# A helical minibinder against TM_0253

A glutamate on a strand of TM_0253, a UPF0102 protein from Thermotoga maritima, faces a cluster of basic side chains on a 92-residue minibinder. Beside it lies a hydrophobic stretch of the target's surface.

Target sequence: MMDWKEAEELACKFLKKKGYKILERNYRTKYGEIDIVARDGREIVFVEVKSGSGKVDPLERIDLKKVRNLEQTARFYMIQNKLKGPARVDFVRVTPEGIDHFEGIWLG

Starting binder: GISKKEQEAIEKLENKMLYQYIIIESAQRKLKRNGRRLAELKEEGEGDSEEAKEIRAESIALSKELKDAQEKYGKLLKAYKKLMKKVKKNNQ

In silico complex, binder last:
């Protein structure tokens, strides 16, 4: 199984290659954690990194509670940094097969 | 109220639906962006460029992924509705 720090580093490199600017990593509050905070042009992107072996999709381990906590933490980040949208939540899946990027996930 | 086993069953289905939802939302977002970029390329006289060809190929793949995820989501939603009816009946 890929080390978490390795997966996060690969996700950062992937996002940089797509032209994103990395603003912060491992942002933590009492509400939850965000693996990567990035900027895609004008948009602030809150990224959750999921890693796995490639046979069992690591996104299958996503749970609703964690996504809601992520969204609350993202809202707190925006307030604390006096940032006004647009913003979104993305998932980056890292497996031995490669990296996949799922954009624009927001439950409300 | 709802038993621990019932709660776990509900959460499992919700998480499976969330997984398909993530695929659906991302594919829809990318397809919309691709459509706008293709329109720009055509307006610039670049409708047959390598970029335009790549975007069309990606859009075909995304459309197939979207359809597959929507079908899986629909089956999960039916299962979810059946489970919720059973849970309501068991807790009356």
């Amino acid at each position: 199984m890929m080390d978490w720090k390795e997966a996060e580093e690969l996700a950062c490199k992937f996002l940089k290659k797509k032209g994103y600017k990395i603003l912060e990593r491992n942002y933590r509050t009492k509400y939850g954690e965000i693996d990567i905070v990035a900027r895609d042009g004008r948009e602030i992107v809150f990224v959750e990194v999921k890693s796995g072996s490639g046979k069992v999709d690591p996104l299958e381990r996503i749970d609703l509670k964690k996504v809601r906590n992520l969204e609350q933490t993202a809202r707190f980040y925006m307030i604390q940094n006096k940032l006004k949208g647009p913003a979104r939540v993305d998932f980056v899946r890292v497996t031995p097969e490669g990296i996949d990027h799922f954009e624009g996930i927001w439950l409300g | 109220g709802i038993s621990k086993k019932e709660q776990e069953a509900i959460e499992k289905l919700e998480n499976k639906m969330l997984y398909q939802y993530i695929i659906i939302e991302s594919a829809q977002r990318k397809l919309k962006r691709n459509g706008r970029r293709l329109a720009e390329l055509k307006e610039e006289g670049e409708g047959d460029s390598e970029e335009a060809k790549e975007i069309r190929a990606e859009s075909i793949a995304l459309s197939k992924e979207l359809k597959d995820a929507q079908e899986k989501y629909g089956k999960l939603l039916k299962a979810y509705k059946k489970l919720m009816k059973k849970v309501k009946k068991n807790n009356q």

The binder's first helix runs along this site, with Asn15 near the target's Asp63, Leu18 and Ile22 on the hydrophobic stretch, and Arg29, Lys30 and Arg33 around the glutamate, Glu103. All structures and changes in binding are computed predictions, unconfirmed by measurement. Each trial modifies the baseline, the best design so far, and its substitutions are carried forward only where stated.

## The acidic patch and the Asp57 loop

Trial 1. What does R33S do to the design?

Result: It ranks lower. The binder's Arg33 forms a salt bridge with target Glu103, which a short, neutral serine cannot replace. That loss is the likely cause, although the variant cannot be placed reliably on the target.

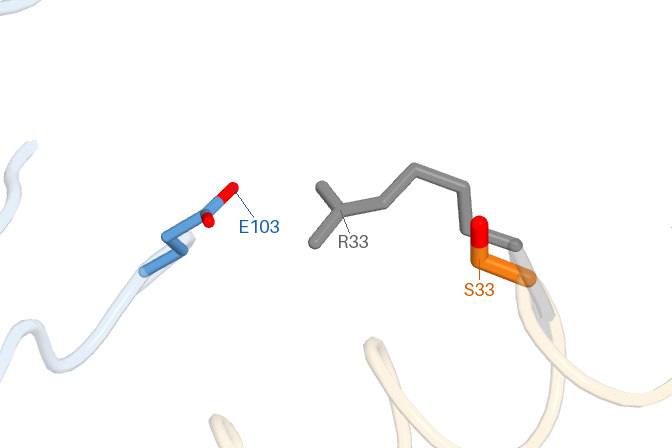
R33S beside target Glu103, with the old side chain gray, the new one orange and the target blue. Each close-up shows one of several predicted models, with close polar atoms joined by dashes; the description keeps to bonds found in a majority of the models.

Trial 2. How does Y19R+K81Y fare?

Result: The pair is predicted to weaken binding greatly. Binder Tyr19 hydrogen-bonds to the target's Asp57 and rests against Leu59 and Glu60, while Lys81, on the binder's second helix, makes no lasting contact. Losing the ring at 19 is the likelier cause, but neither substitution is tested alone and the new pose is uncertain.

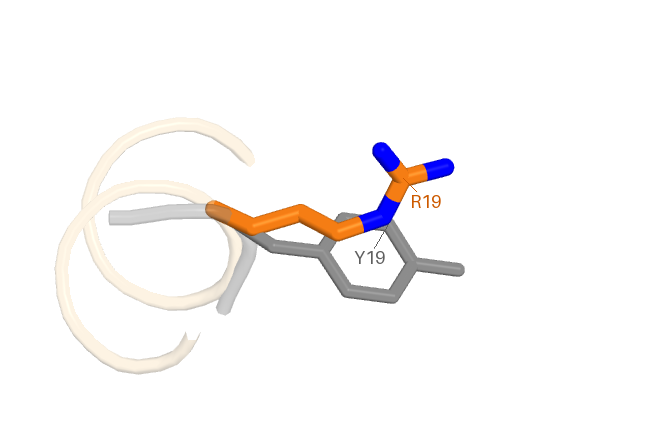
Y19R, with the old binder overlaid on the new pose and no target residue near enough to draw.

Trial 3. What follows from K30Y?

Result: The design comes out far behind in the prediction, with no dependable pose. Binder Lys30 hydrogen-bonds to the backbone of target His101 and lies along Glu103. A rigid ring probably cannot follow the path of that flexible chain.

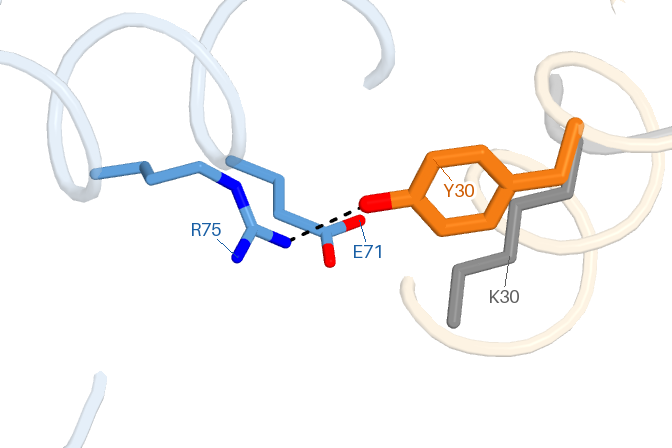
K30Y with target Glu71 and Arg75, the old binder overlaid on the new pose.

Trial 4. How does I23V+R29E compare with the baseline?

Result: It ranks far lower, and its placement is unclear. Binder Ile23 only grazes target Phe102, but Arg29 forms salt bridges with the target's Glu43 and Glu103. An acid between those carboxylates would plausibly be repelled, though the valine's share is unknown.

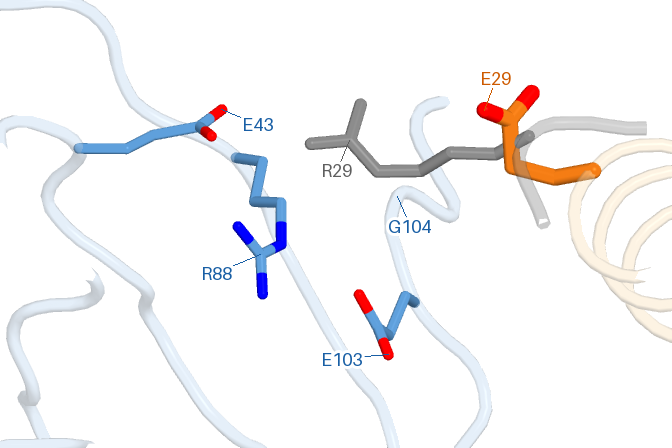
R29E with target Glu43, Arg88, Glu103 and Gly104.

## The hydrophobic centre and the neighbouring strand

Trial 5. What is the effect of L18F?

Result: It probably ranks lower. Binder Leu18 nestles among target Ile62, Asp63, Leu64, Val67 and Leu107. Phenylalanine reaches Phe91 but gives up Asp63 and Leu107. Its neighbours adjust: binder Asn15 and Tyr19 gain hydrogen bonds, while Tyr21 parts from target Ile105 and Trp106, and Ile22 from target Ile62. The ring may be bulky enough to reseat the helix.

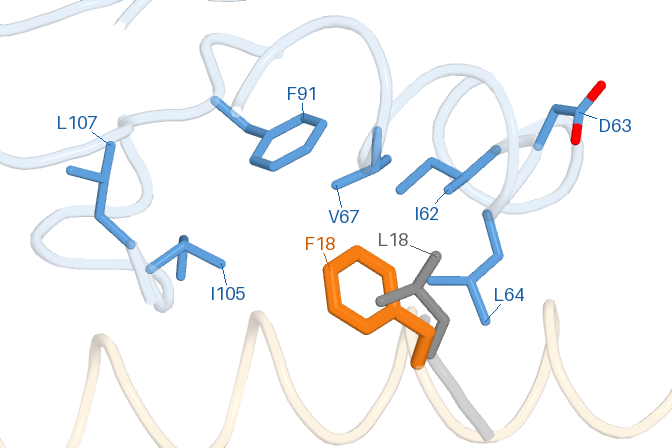
L18F with target Ile62, Leu64, Val67, Phe91 and Leu107.

Trial 6. What happens with S26L+K30L?

Result: This is predicted to be severely damaging, and no clear pose emerges. Binder Ser26 and Lys30 hydrogen-bond to the target backbone at Glu103 and His101, respectively. Leucine side chains can make neither bond, which may release the helix from the strand.

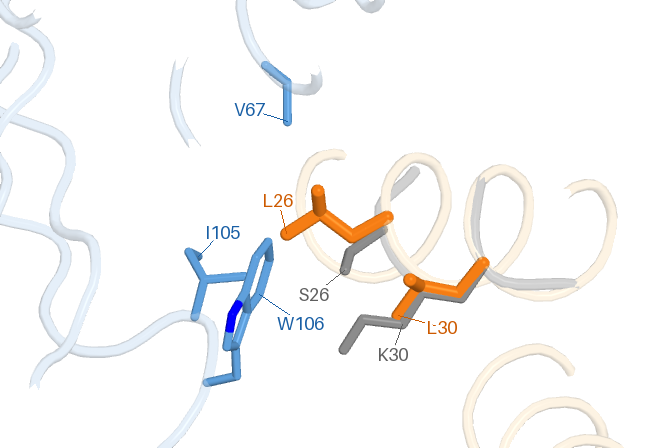
S26L+K30L with target Val67, Ile105 and Trp106, the old binder overlaid on the new pose.

Trial 7. Where does L18Y+R29H rank?

Result: Far lower, without a trustworthy pose. Tyrosine brings a large ring and a hydroxyl to the mostly nonpolar seat of binder Leu18. Histidine, shorter than arginine and largely neutral, is unlikely to bridge target Glu43 and Glu103. Either could be responsible.

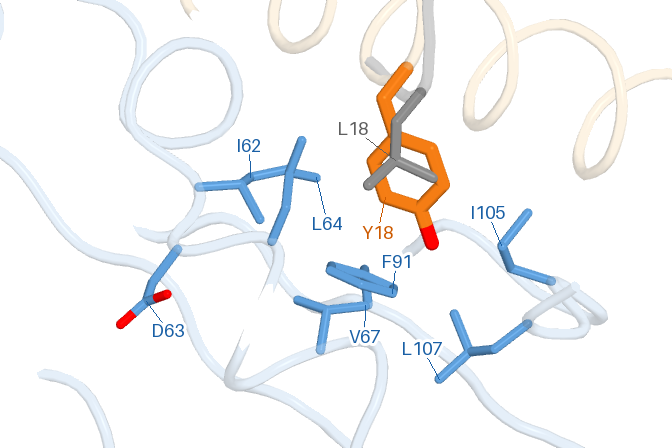
L18Y with target Ile62, Leu64, Val67, Phe91 and Leu107.

Trial 8. What does L18V do?

Result: It is predicted to be tolerated, ranking about level with the baseline. Of leucine's target partners, valine keeps only Leu64. Binder Glu14 now also leans on Leu64, while Ile22 loses target Ile62. Position 18 apparently accepts less bulk more readily than more.

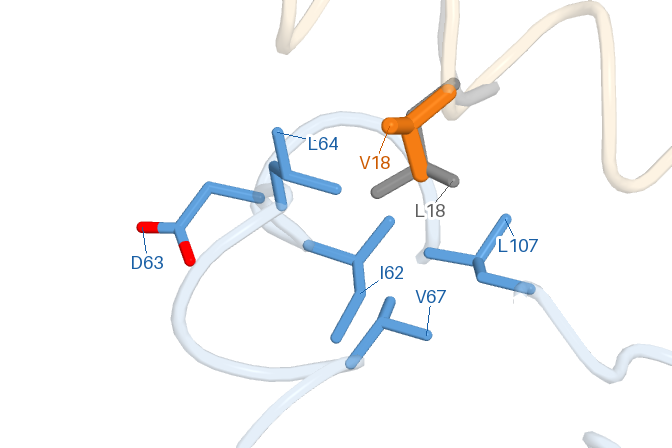
L18V with target Ile62, Asp63, Leu64, Val67 and Leu107.

## From the Leu64 rim across the site

Trial 9. How does E14L fare?

Result: It comes out far behind in the prediction. Binder Glu14 only brushes target Leu64, and leucine might seem a natural partner for it, yet the variant finds no convincing pose. The contacts do not explain this result.

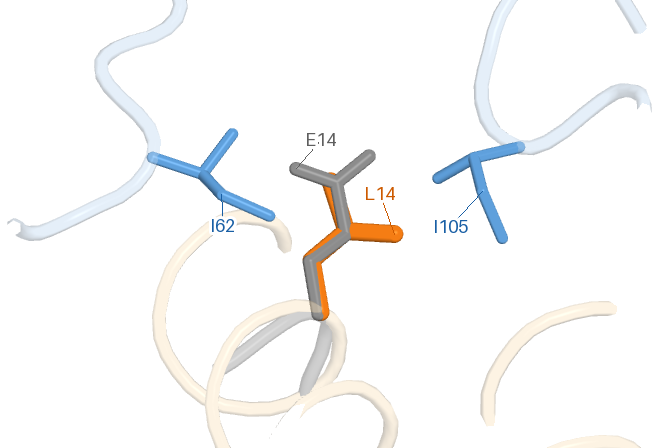
E14L with target Ile62 and Ile105, the old binder overlaid on the new pose.

Trial 10. What comes of L18W+S26F?

Result: Binding is predicted to weaken sharply. Binder Leu18 fits against target Ile62 and Val67, and Ser26 against Phe102 and Glu103. Large rings could crowd both places, and phenylalanine lacks serine's hydrogen-bonding hydroxyl, but the pose is too uncertain to confirm either explanation.

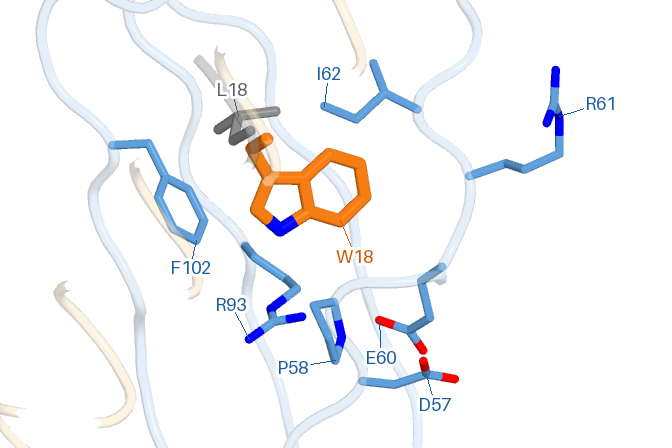
L18W with target Asp57, Glu60, Ile62, Arg93 and Phe102, the old binder overlaid on the new pose.

Trial 11. How does E14M+N15V+I22V+R33K compare?

Result: It ranks far lower, with its placement unresolved. Valine cannot make binder Asn15's hydrogen bond to the target's Leu64 backbone. I22V trims a side chain lodged among target Ile62, Phe91, Phe102 and Ile105, and R33K shortens the reach to Glu103. With binder Glu14 also replaced, no single cause can be picked out.

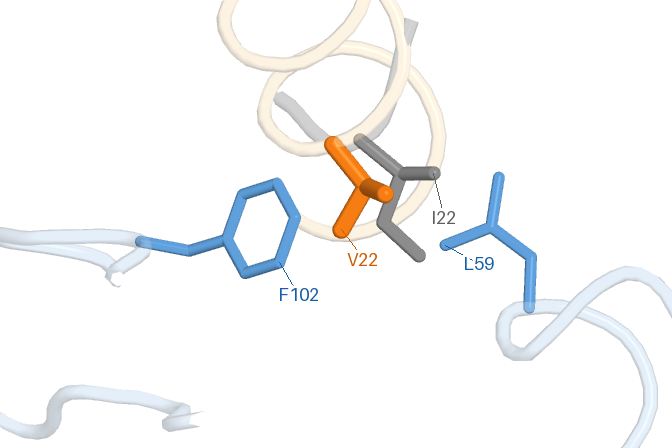
I22V with target Leu59 and Phe102, the old binder overlaid on the new pose.

Trial 12. What about Y19K+S26Y+R29K+K30N?

Result: The set is predicted to be highly damaging and yields no reliable pose. It replaces the binder's hydrogen-bonding partners for target Asp57 and for the His101 and Glu103 backbone. Lysine at 29 keeps the charge but lacks arginine's broad guanidinium group. These losses may add up.

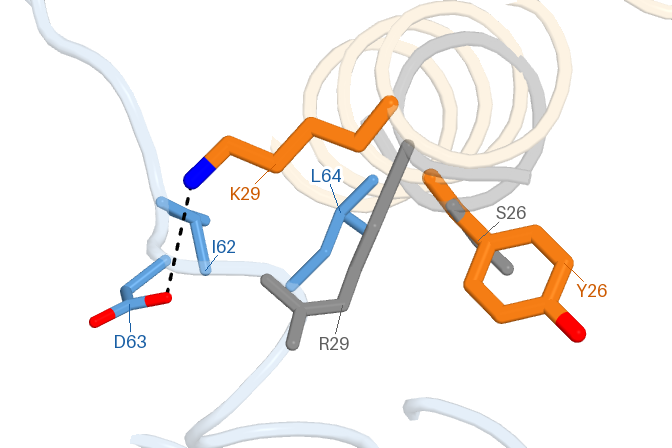
S26Y+R29K with target Ile62, Asp63 and Leu64, the old binder overlaid on the new pose.

Trial 13. What is the effect of N15S?

Result: The design ranks lower. Binder Asn15 lies against target Asp63 and hydrogen-bonds to the Leu64 backbone; serine trades these for a bond to the Ile62 backbone. Farther along, binder Ser26 and Lys30 stop packing against target Glu103. Serine may be too short to cover this rim.

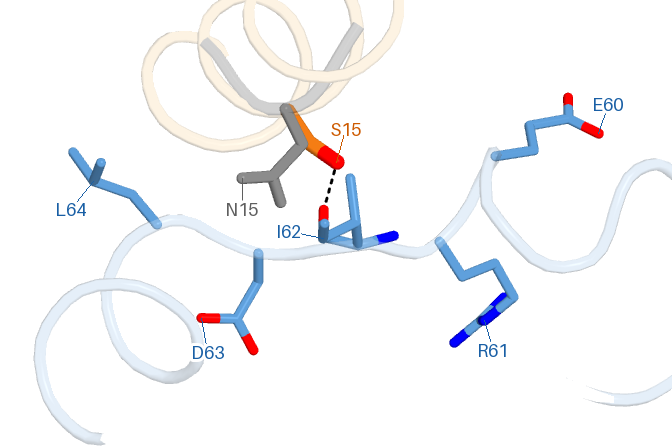
N15S with target Glu60, Arg61, Ile62, Asp63 and Leu64.

Trial 14. Where does N15L+Y21L+S26Y+R29K come out?

Result: Far behind in the prediction, and without a settled pose. Binder Asn15, Tyr21 and Ser26 hydrogen-bond to the target backbone at Leu64, Trp106 and Glu103, respectively. All are replaced along with the salt-bridging Arg29, so the outcome cannot be assigned to any one substitution.

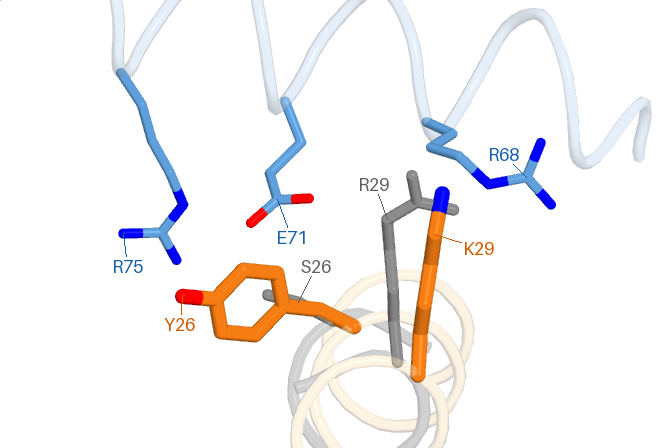
S26Y+R29K with target Arg68, Glu71 and Arg75, the old binder overlaid on the new pose.

## The edges of the binding helix and the acidic patch

Trial 15. What does L18V+I24V+K67F+Y80Q do?

Result: The ranking is essentially unchanged, and the baseline stays. Binder Val18 again touches only target Leu64, while Tyr21 adds packing against target Trp106. Binder positions 24, 67 and 80 have no persistent contact before or after, which fits the neutral outcome.

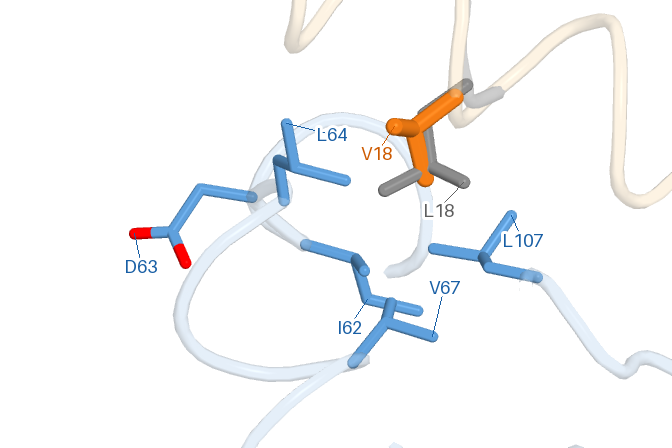
L18V with target Ile62, Asp63, Leu64, Val67 and Leu107.

Trial 16. How does E11S+E25K fare?

Result: It ranks higher and becomes the baseline. Binder position 11 makes no lasting contact as either residue, and Lys25, like Glu25, only skims target Glu103, Gly104 and Ile105. Binder Tyr21 even loses its bond to the target's Trp106 backbone. Direct contacts do not explain the gain; less negative charge near the target's acidic groups might.

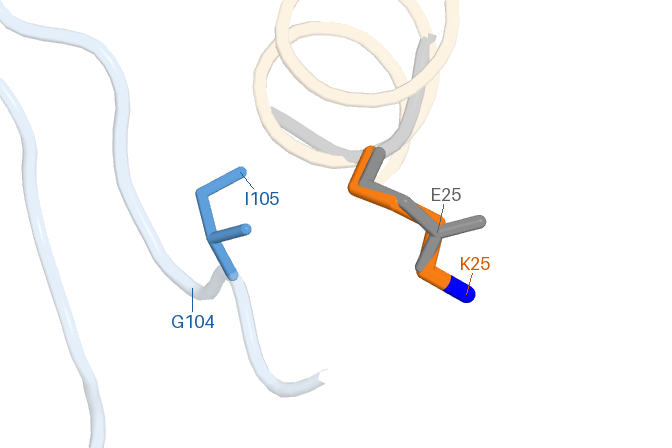
E25K with target Gly104 and Ile105.

Trial 17. What follows from R29Y?

Result: It is predicted to weaken binding greatly. Tyrosine hydrogen-bonds to target Glu43 and Arg88 and removes a positive charge from beside Arg88, but forfeits the salt bridges to Glu43 and Glu103. Binder Lys25 gains target Ile105, while Asn15 and Leu18 lose target Asp63, and Asn15 its backbone bond. Neutral hydrogen bonds seem a poor substitute for charge pairing here.

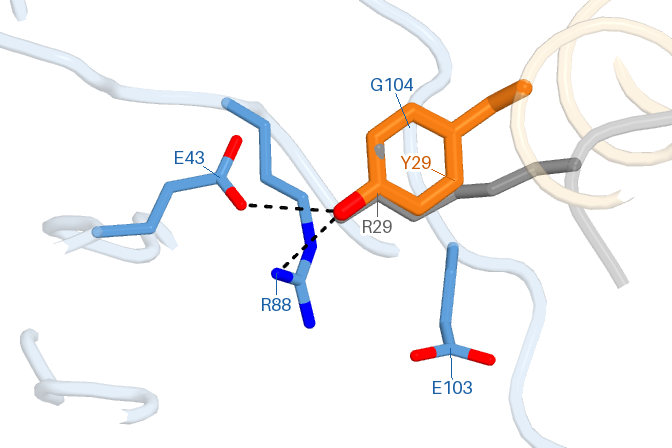
R29Y with target Glu43, Arg88, Glu103 and Gly104.

Trial 18. How does S3T+Q20H+Y21L+E50K compare?

Result: It comes out ahead in the prediction, and all four substitutions are kept. Binder Tyr21 rests on target Ile105 and Leu107, whereas Leu21 scarcely reaches Leu107, which binder Leu18 also leaves. Binder positions 3, 20 and 50 have no steady partner on the target either way. The contacts do not account for the gain, and no substitution can be credited alone.

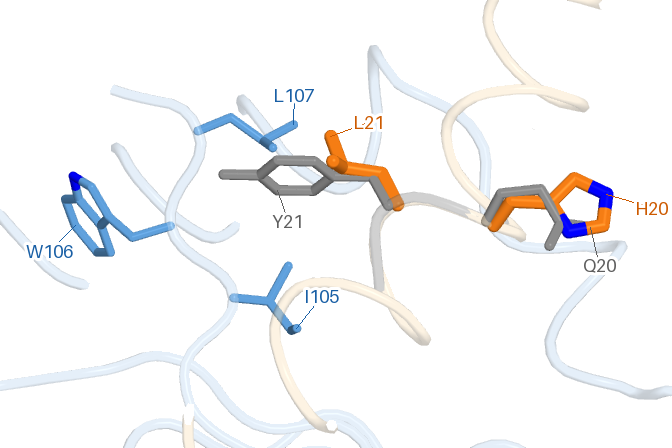
Q20H+Y21L with target Ile105, Trp106 and Leu107.

Trial 19. What happens with N15K?

Result: It is predicted to strengthen binding and joins the baseline. Binder Lys15 gives up asparagine's hydrogen bond to the target's Leu64 backbone but stretches along Arg61, Ile62 and Asp63. Given serine's lower ranking, reach along this rim may matter more than a backbone bond. Positive charge near Asp63 could also help, although no salt bridge is seen.

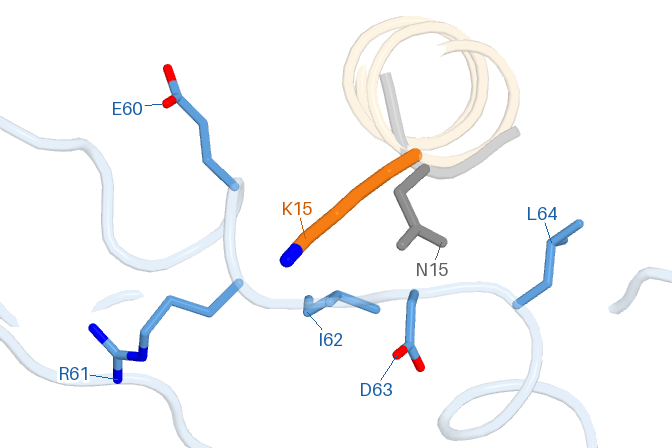
N15K with target Glu60, Arg61, Ile62, Asp63 and Leu64.

## The whole interface

The best design carries S3T+E11S+N15K+Q20H+Y21L+E25K+E50K. It ranks far higher than the start, and its interface is predicted with moderate confidence.

Final binder: GITKKEQEAISKLEKKMLYHLIIIKSAQRKLKRNGRRLAELKEEGEGDSKEAKEIRAESIALSKELKDAQEKYGKLLKAYKKLMKKVKKNNQ

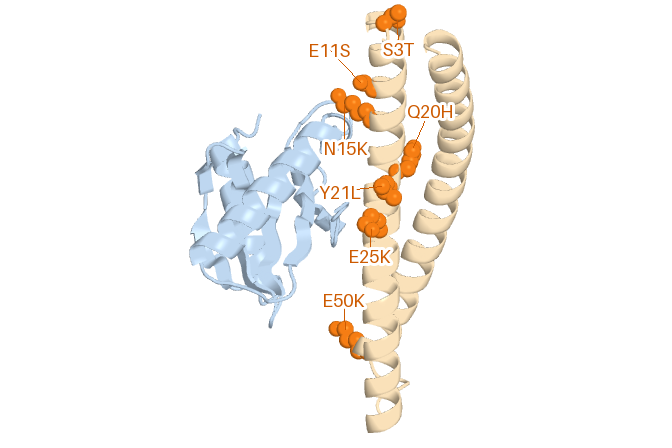
The final complex, with the target pale blue, the binder pale orange and side chains that differ from the start as orange spheres.

The predictions favor a helix that meets the target's Glu43 and Glu103 region with long, basic side chains: binder Arg29 and Arg33 for salt bridges, and Lys30 for a hydrogen bond to the target's His101 backbone. A single substitution at each of these positions ranks lower. Small, polar Ser26 appears to suit the binder's close approach to the strand, though it is only ever replaced alongside other residues.

In the centre, the favored binder keeps an aliphatic residue at 18, where valine does about as well as leucine. It also keeps Ile22 on the hydrophobic surface and Tyr19 beside target Asp57, neither tested alone. At the edges, the predictions favor Lys15, retention of Glu14, and Ser11 with Lys25 as a pair, while the ring at 21 appears dispensable.

The changes to avoid, by these predictions, are neutral or acidic replacements in the binder's basic cluster, serine at 15, leucine at 14, and probably rings at 18 or bulky side chains at 26.